Minibinder edits against a Paenibacillus DUF4145 protein

The target is a DUF4145 domain-containing protein from Paenibacillus, possibly just one domain of it. The site is mostly helical and mixes nonpolar and charged side chains. The binder has 92 residues.

Target sequence: MDRREELMIRAKKLDERYGDQLEVIANKFEEQYEKFMLETEGENYFQIILRSHLYIEFEMAEILNSKLTHPQELGDKLAFNVALKILLAIGAIPLDLKAPINFLNRIRNKYAHELDFQFDEETFEKFVDTFAIGFDRSVDIYRNGLNDYSLLKSLKQVLFSLWVALIGYRLISEDIATELNNL

Starting binder: FFEKLRELVDEMKDLVKYEPDSDGGYIFLNLMEEIIDVYEEDDDDLDDDDIKELIEALTIVLNLFEKFNFPVLRAYGNPVKEFQKIIKEKLN

This is the structural model for those sequences.
Amino acid sequence: MDRREELMIRAKKLDERYGDQLEVIANKFEEQYEKFMLETEGENYFQIILRSHLYIEFEMAEILNSKLTHPQELGDKLAFNVALKILLAIGAIPLDLKAPINFLNRIRNKYAHELDFQFDEETFEKFVDTFAIGFDRSVDIYRNGLNDYSLLKSLKQVLFSLWVALIGYRLISEDIATELNNL
Amino acid sequence: FFEKLRELVDEMKDLVKYEPDSDGGYIFLNLMEEIIDVYEEDDDDLDDDDIKELIEALTIVLNLFEKFNFPVLRAYGNPVKEFQKIIKEKLN
């Protein structure tokens, strides 16, 4: 039959089957995006790092809840590093996220325990170095924006990119992705 | 016109590789390319109704793509907006 008509029918069938589901997911992400941006607003490095760490910890806990058969058996006081180890061990998040999440946790702990710790550009470069190739675009934005670069803006962007990676694992079910791949 | 749309689809493909489930995003982009290919084959013969049909099909798939890849598009920039602009200008 007409090839243009066949393609229009495919497009309309995809929209009919997945349009509402994807709209719900996009709206949930938008709500979380607005909260994240509000909570990391400002110029205080410790506040930005602490708040981003809390949001990332929340997403890790939610991924665990969705991937485990009996997540309640872990209780409600799971340490950050233990949650990360479990997520990595069960393959719920890629190993590439291990280094940047561990580095963020170490920086947050330094703020909590070292009175004179200051987040500086050397620390930020080490943080960026923990990101695998999959986060190169965020690093490139940081480096390519040198004339308008600020350490604060660059840190917020990298933290946002890390949080975005995790919220994708929470909000997009493997069932939806698998069904799309089988079309 | 068609070359610019392909450049934007290629840019979208580069962004999709940062998604945890990138294969799902490619389904939409491959369909958009197939639509572009079919209409470009008859470029000299396209009338106004053909262009409206092309834009309708592309808009449906583009909207699904944007919703599926919403987190990455927010993180890295959004070529979907430029694509929408180009197809809107073609209608005028």

All structures and changes in binding described here are predicted, not measured. Edits are made on the parent, the best design so far. Residues belong to the binder unless assigned to the target.

Trial 1. The edits are p.Asp21Tyr + p.Leu62Val + p.Phe68Tyr + p.Phe70Leu. Loop residue Asp21 touches target Ala177. In helix 3, Leu62 has no stable target contact, Phe68 meets target Leu22, Ile172 and Leu180, and Phe70 meets target Ala26, Phe29 and Glu30. The variant is predicted to perform better than the starting design and becomes the parent. Tyr21 lies against target Gly168 and Tyr169, Tyr68 adds target Ile176, Leu70 keeps the same partners, and Val62 stays clear. The tyrosines may improve packing, but no edit is isolated.

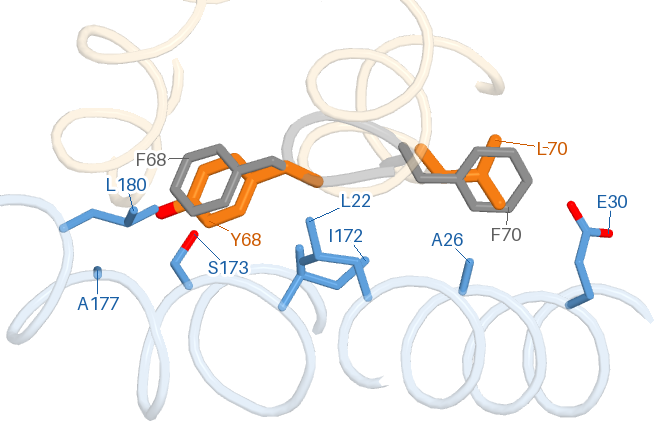
Edits p.Phe68Tyr + p.Phe70Leu near target Leu22, Ala26, Glu30 and Ile172, with old side chains gray, new ones orange and target residues blue. Only one of the repeated predictions is pictured each time, with dashes for its possible hydrogen bonds; some don't hold up in repeat predictions, and the text doesn't count them.

Trial 2. The edit p.Ile35Leu changes a helix 2 residue resting on target Leu7. With it in place, the target is modelled as engaged about as well as by the parent, which stays. Leu35 also touches target Leu7, so branching may matter little here.

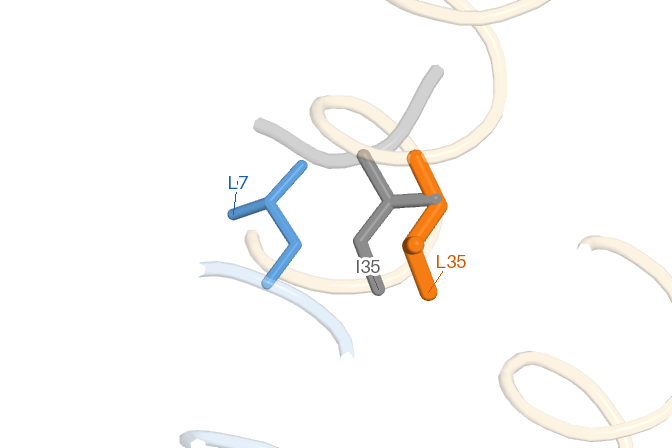
Edit p.Ile35Leu beside target Leu7.

Trial 3. The edit p.Leu31Val shortens a helix 2 side chain lying against target Arg10 and Ala11. It likely loses heavily on predicted binding and is dropped. The model cannot place this variant reliably. Valine may be too short to fill the space over the small target alanine, and its branching is less suited to a helix.

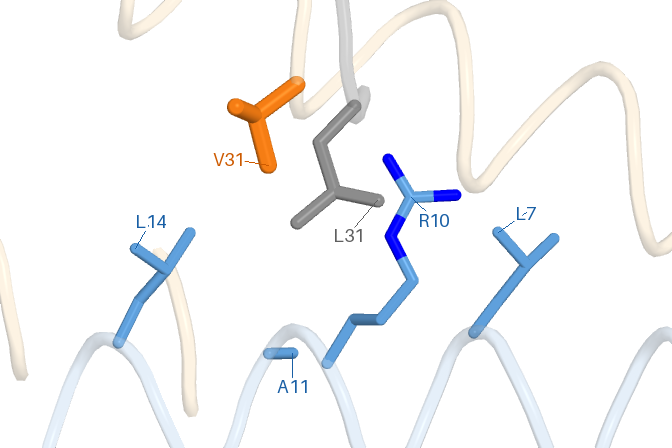
Edit p.Leu31Val, overlaid on the parent's pose, near target Leu7, Arg10, Ala11 and Leu14.

Trial 4. The edit p.Asp42Ser replaces a helix 2 residue that forms a salt bridge with target Arg4. The computed interaction keeps about the strength of the parent's, and the parent stays. Ser42 hydrogen-bonds to the same arginine, suggesting that a neutral polar partner suffices.

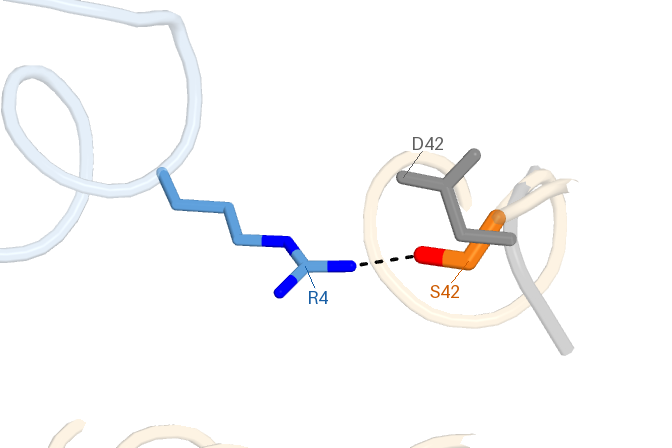
Edit p.Asp42Ser beside target Arg4, with the old binder overlaid on the new pose.

Trial 5. The edit p.Tyr18Phe removes the hydroxyl from a helix 1 ring lying on target Gly134. It is predicted to leave binding essentially unchanged and is not kept. Phe18 covers the same glycine, so the hydroxyl appears dispensable.

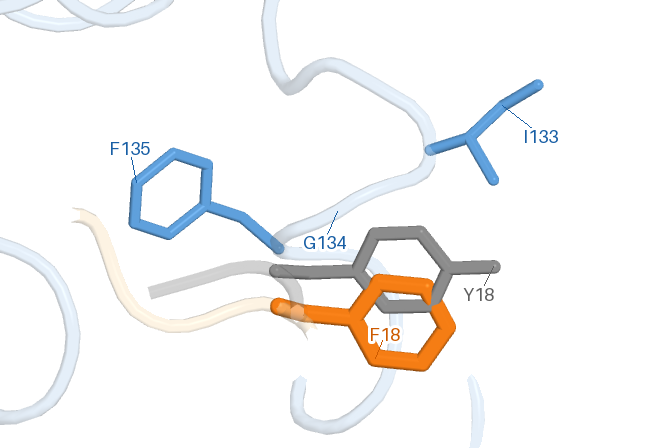
Edit p.Tyr18Phe near target Ile133, Gly134 and Phe135.

Trial 6. The edits are p.Glu19Ser + p.Tyr68Leu + p.Val72Phe + p.Tyr76Phe. Loop residue Glu19 has no lasting target contact. In helix 3, Tyr68 meets target Leu22, Ile172, Ile176 and Leu180, Val72 grazes target Val164, and Tyr76 touches target Ser138 and Ser161. This form is predicted to perform worse than the parent and is dropped. Ser19 brushes target Tyr169, Phe72 meets target Ala165, and Phe76 shifts to target Phe135 and Arg137. Leu68 retains only target Leu22, a plausible cost, though the edits cannot be separated.

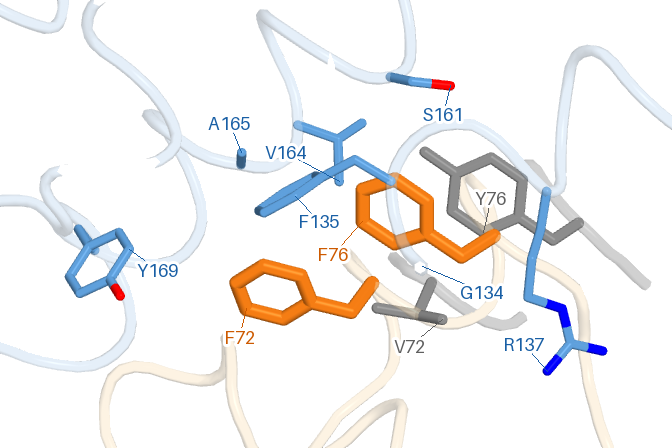
Edits p.Val72Phe + p.Tyr76Phe near target Phe135, Arg137, Ser161 and Ala165.

Trial 7. The edits are p.Pro20Ser + p.Leu64Ala + p.Tyr68Phe + p.Ala75Asp. Loop residue Pro20 touches target Pro94, Phe135 and Tyr169. In helix 3, Leu64 meets target Leu14 and Asp15, Tyr68 sits in the nonpolar patch around target Ile172, and Ala75 meets target Phe160 and Val164. With these in place, modelled engagement is far worse, and the parent stays. No dependable pose emerges. Burying a charge at 75 or leaving a gap at 64 could each be responsible.

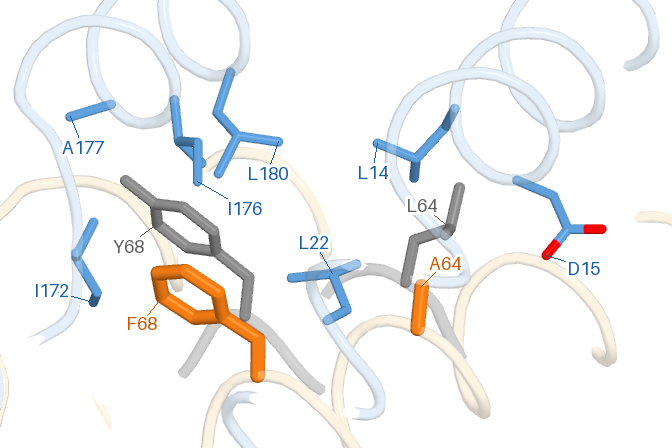
Edits p.Leu64Ala + p.Tyr68Phe near target Leu14, Asp15, Leu22 and Ile172.

Trial 8. The edit p.Ile35Val trims the side chain resting on target Leu7. It likely ties with the parent on predicted binding and is not kept. Val35 still reaches that leucine, so any of the three aliphatic residues tried seems adequate.

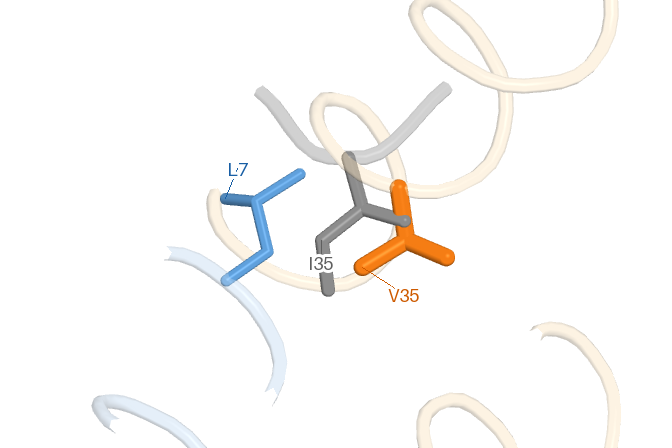
Edit p.Ile35Val beside target Leu7.

Trial 9. The edit p.Glu19Gln neutralizes a loop residue with no regular target partner. The computed interaction gains strength, and this variant becomes the parent. Gln19 only grazes target Ile172, but nearby Tyr18, Pro20 and Tyr21 pick up target Arg137, Gly168 and Ala177, respectively, while Pro20 leaves target Pro94. Losing the charge may let the loop settle against this largely nonpolar surface.

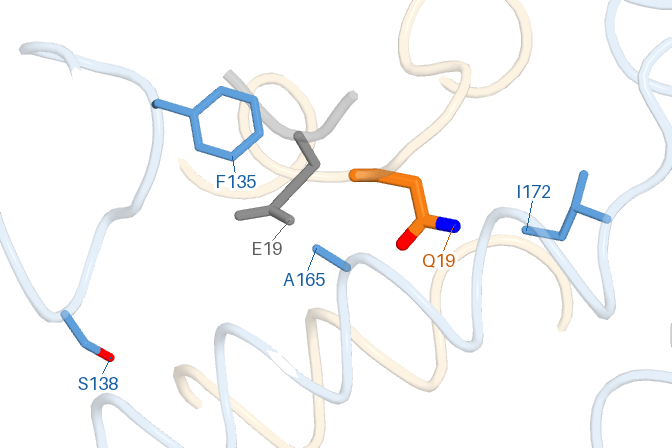
Edit p.Glu19Gln near target Phe135, Ser138, Ala165 and Ile172.

Trial 10. The edit p.Tyr68Pro replaces the ring that now contacts target Leu22, Ile172 and Leu180. It is predicted to weaken binding and is dropped. Pro68 reaches only target Leu22. Lost packing probably contributes, and proline may also distort helix 3.

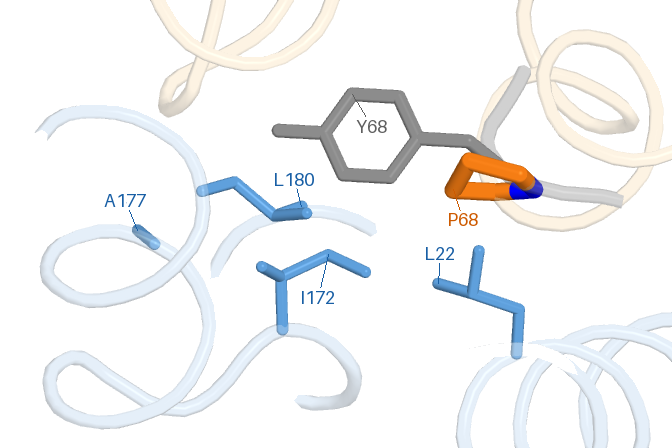
Edit p.Tyr68Pro near target Leu22, Ile172 and Leu180.

Trial 11. The edit p.Tyr68Arg puts a long, charged side chain in place of the ring touching those same three target residues. This form is predicted to perform on a par with the parent, which stays. Arg68 keeps target Leu22 and Ile172 but loses target Leu180. Its aliphatic stem may stand in for the ring.

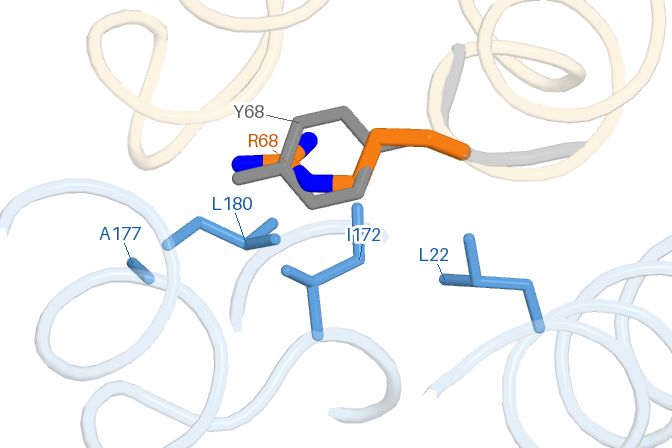
Edit p.Tyr68Arg near target Leu22, Ile172 and Leu180.

Trial 12. The edits are p.Glu34Arg + p.Leu64Val + p.Lys67Arg + p.Ala75Leu. Glu34 in helix 2 forms salt bridges with target Arg3 and Arg10, and Lys67 in helix 3 forms one with target Glu23. Leu64 touches target Leu14 and Asp15, and Ala75 touches target Phe160 and Val164. The target is modelled as engaged about as well as by the parent, which stays. Arg34 loses both bridges and faces the like charge of target Arg10, while Val64 loses target Leu14. Arg67 moves its bridge to target Asp15 and hydrogen-bonds to the target Gly19 backbone, and Leu75 adds target Ser161. Gains and losses may cancel.

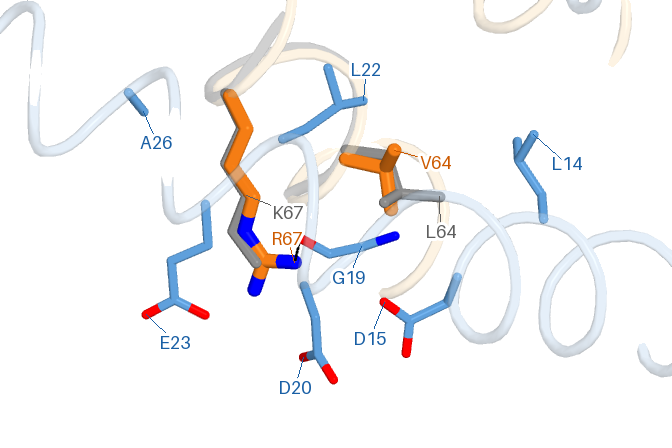
Edits p.Leu64Val + p.Lys67Arg near target Leu14, Asp15, Gly19 and Glu23.

Trial 13. The edit p.Tyr68Trp enlarges the ring lying on target Leu22, Ile172 and Leu180. It likely ties on predicted binding and is not kept. Trp68 adds target Ile176 and Ala177, but the Ala75 backbone loses its hydrogen bond to target Gln157. Extra bulk seems to bring no net benefit.

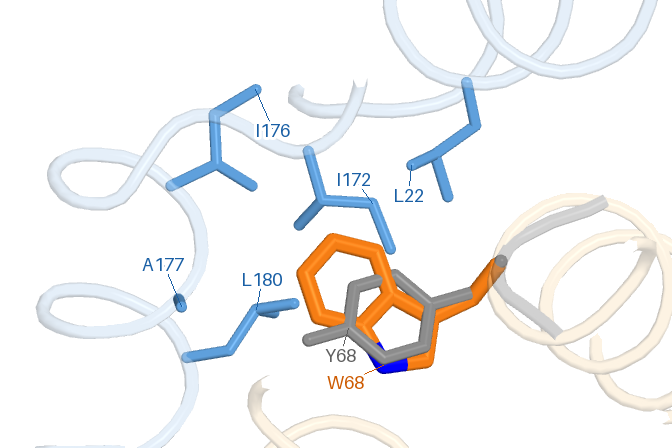
Edit p.Tyr68Trp near target Leu22, Ile172, Ile176, Ala177 and Leu180.

Trial 14. The edits are p.Leu31Ala + p.Glu34Leu + p.Glu56Gln + p.Leu64Phe. Leu31 touches target Arg10 and Ala11, Glu34 pairs with target Arg3 and Arg10, Glu56 in helix 3 rests on target Met8, and Leu64 meets target Leu14 and Asp15. The computed interaction loses much of its strength, and the parent stays. The variant's placement is too uncertain to show contacts. Shortening Leu31 is a suspect, given trial 3, but lost salt bridges or crowding at 64 may contribute.

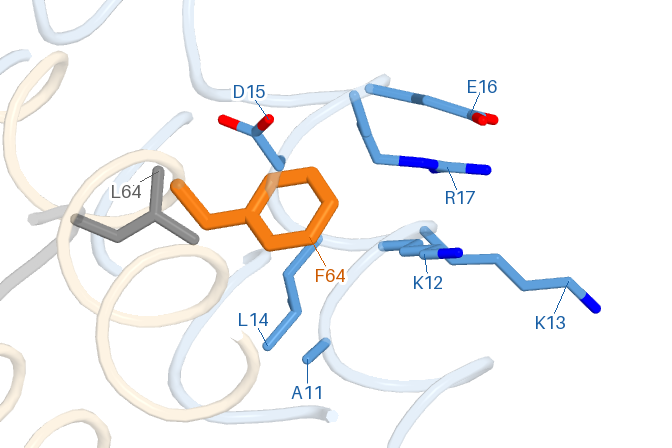
Edit p.Leu64Phe, overlaid on the parent's pose, near target Ala11, Leu14 and Asp15.

Trial 15. The edit p.Leu64His introduces a polar ring where leucine touches target Leu14 and Asp15. It is predicted to leave binding about unchanged and is not kept. His64 retains both partners, hydrogen-bonds to the aspartate and reaches target Leu22. Leu31 and Ile60 lose some packing on the same target helix, which may offset this.

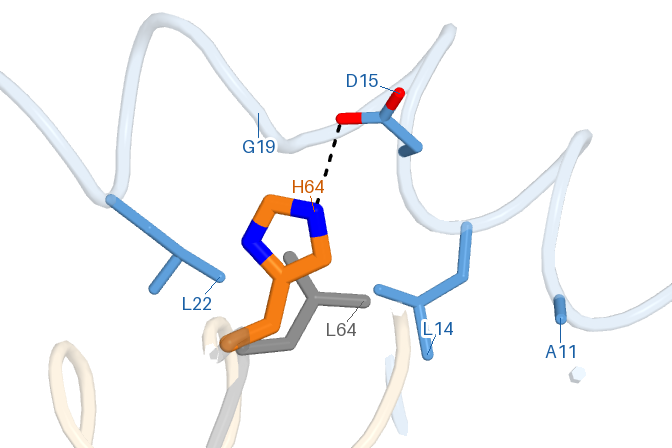
Edit p.Leu64His near target Leu14, Asp15 and Leu22.

Trial 16. The edit p.Pro20Ala changes the loop residue now touching target Ala165, Gly168 and Tyr169. This form is predicted to perform better than the parent and replaces it. Ala20 keeps only target Gly168 and Tyr169, so contacts do not explain the gain. A freer backbone might let the loop fit better.

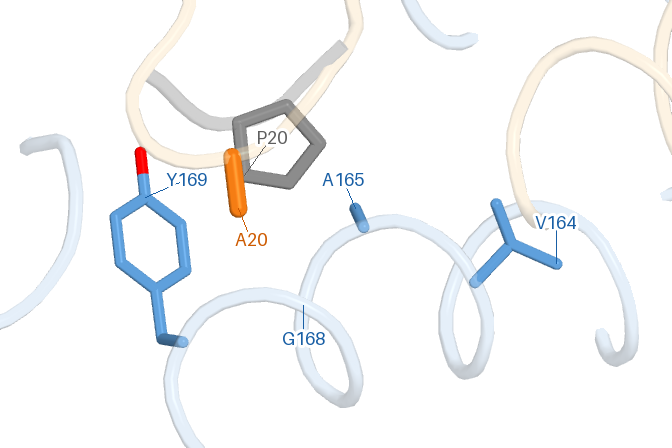
Edit p.Pro20Ala near target Ala165, Gly168 and Tyr169.

The best design overall carries p.Glu19Gln + p.Pro20Ala + p.Asp21Tyr + p.Leu62Val + p.Phe68Tyr + p.Phe70Leu. It is predicted to bind far better than the starting design, and its interface is modelled with confidence.

Final binder: FFEKLRELVDEMKDLVKYQAYSDGGYIFLNLMEEIIDVYEEDDDDLDDDDIKELIEALTIVVNLFEKYNLPVLRAYGNPVKEFQKIIKEKLN

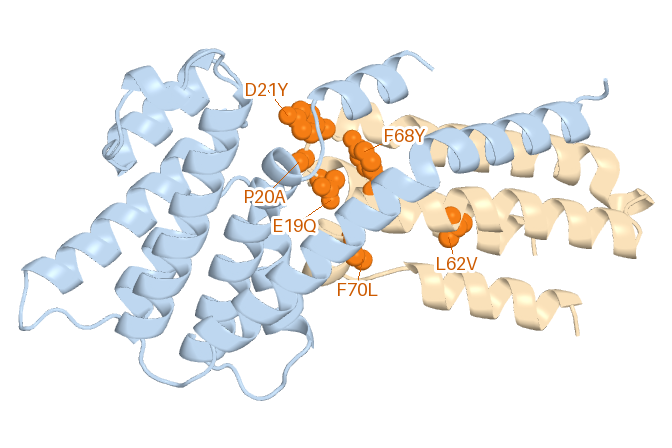
The final complex, with the target pale blue, the binder pale orange and side chains that differ from the start as orange spheres.

The predictions favor leucine at binder position 31, over target Arg10 and Ala11, and a long or aromatic side chain at 68 that reaches both target Leu22 and Ile172. In the loop, they favor neutral Gln19 and small Ala20; Tyr21 and Leu70 are supported only as part of a combination.

There is latitude elsewhere: tyrosine or phenylalanine at 18, isoleucine, leucine or valine at 35, aspartate or serine at 42, and leucine or histidine at 64. The final model also pairs Glu34 with target Arg3 and Arg10, Asp50 with target Arg4, Glu56 with target Lys12, Lys67 with target Glu23, and Arg74 with target Glu30, though none of these bridges is tested alone.

The predictions argue against shortening Leu31 and against proline at 68. Leucine at 68, alanine or phenylalanine at 64, and aspartate at 75 also merit caution, although each appears only alongside other edits.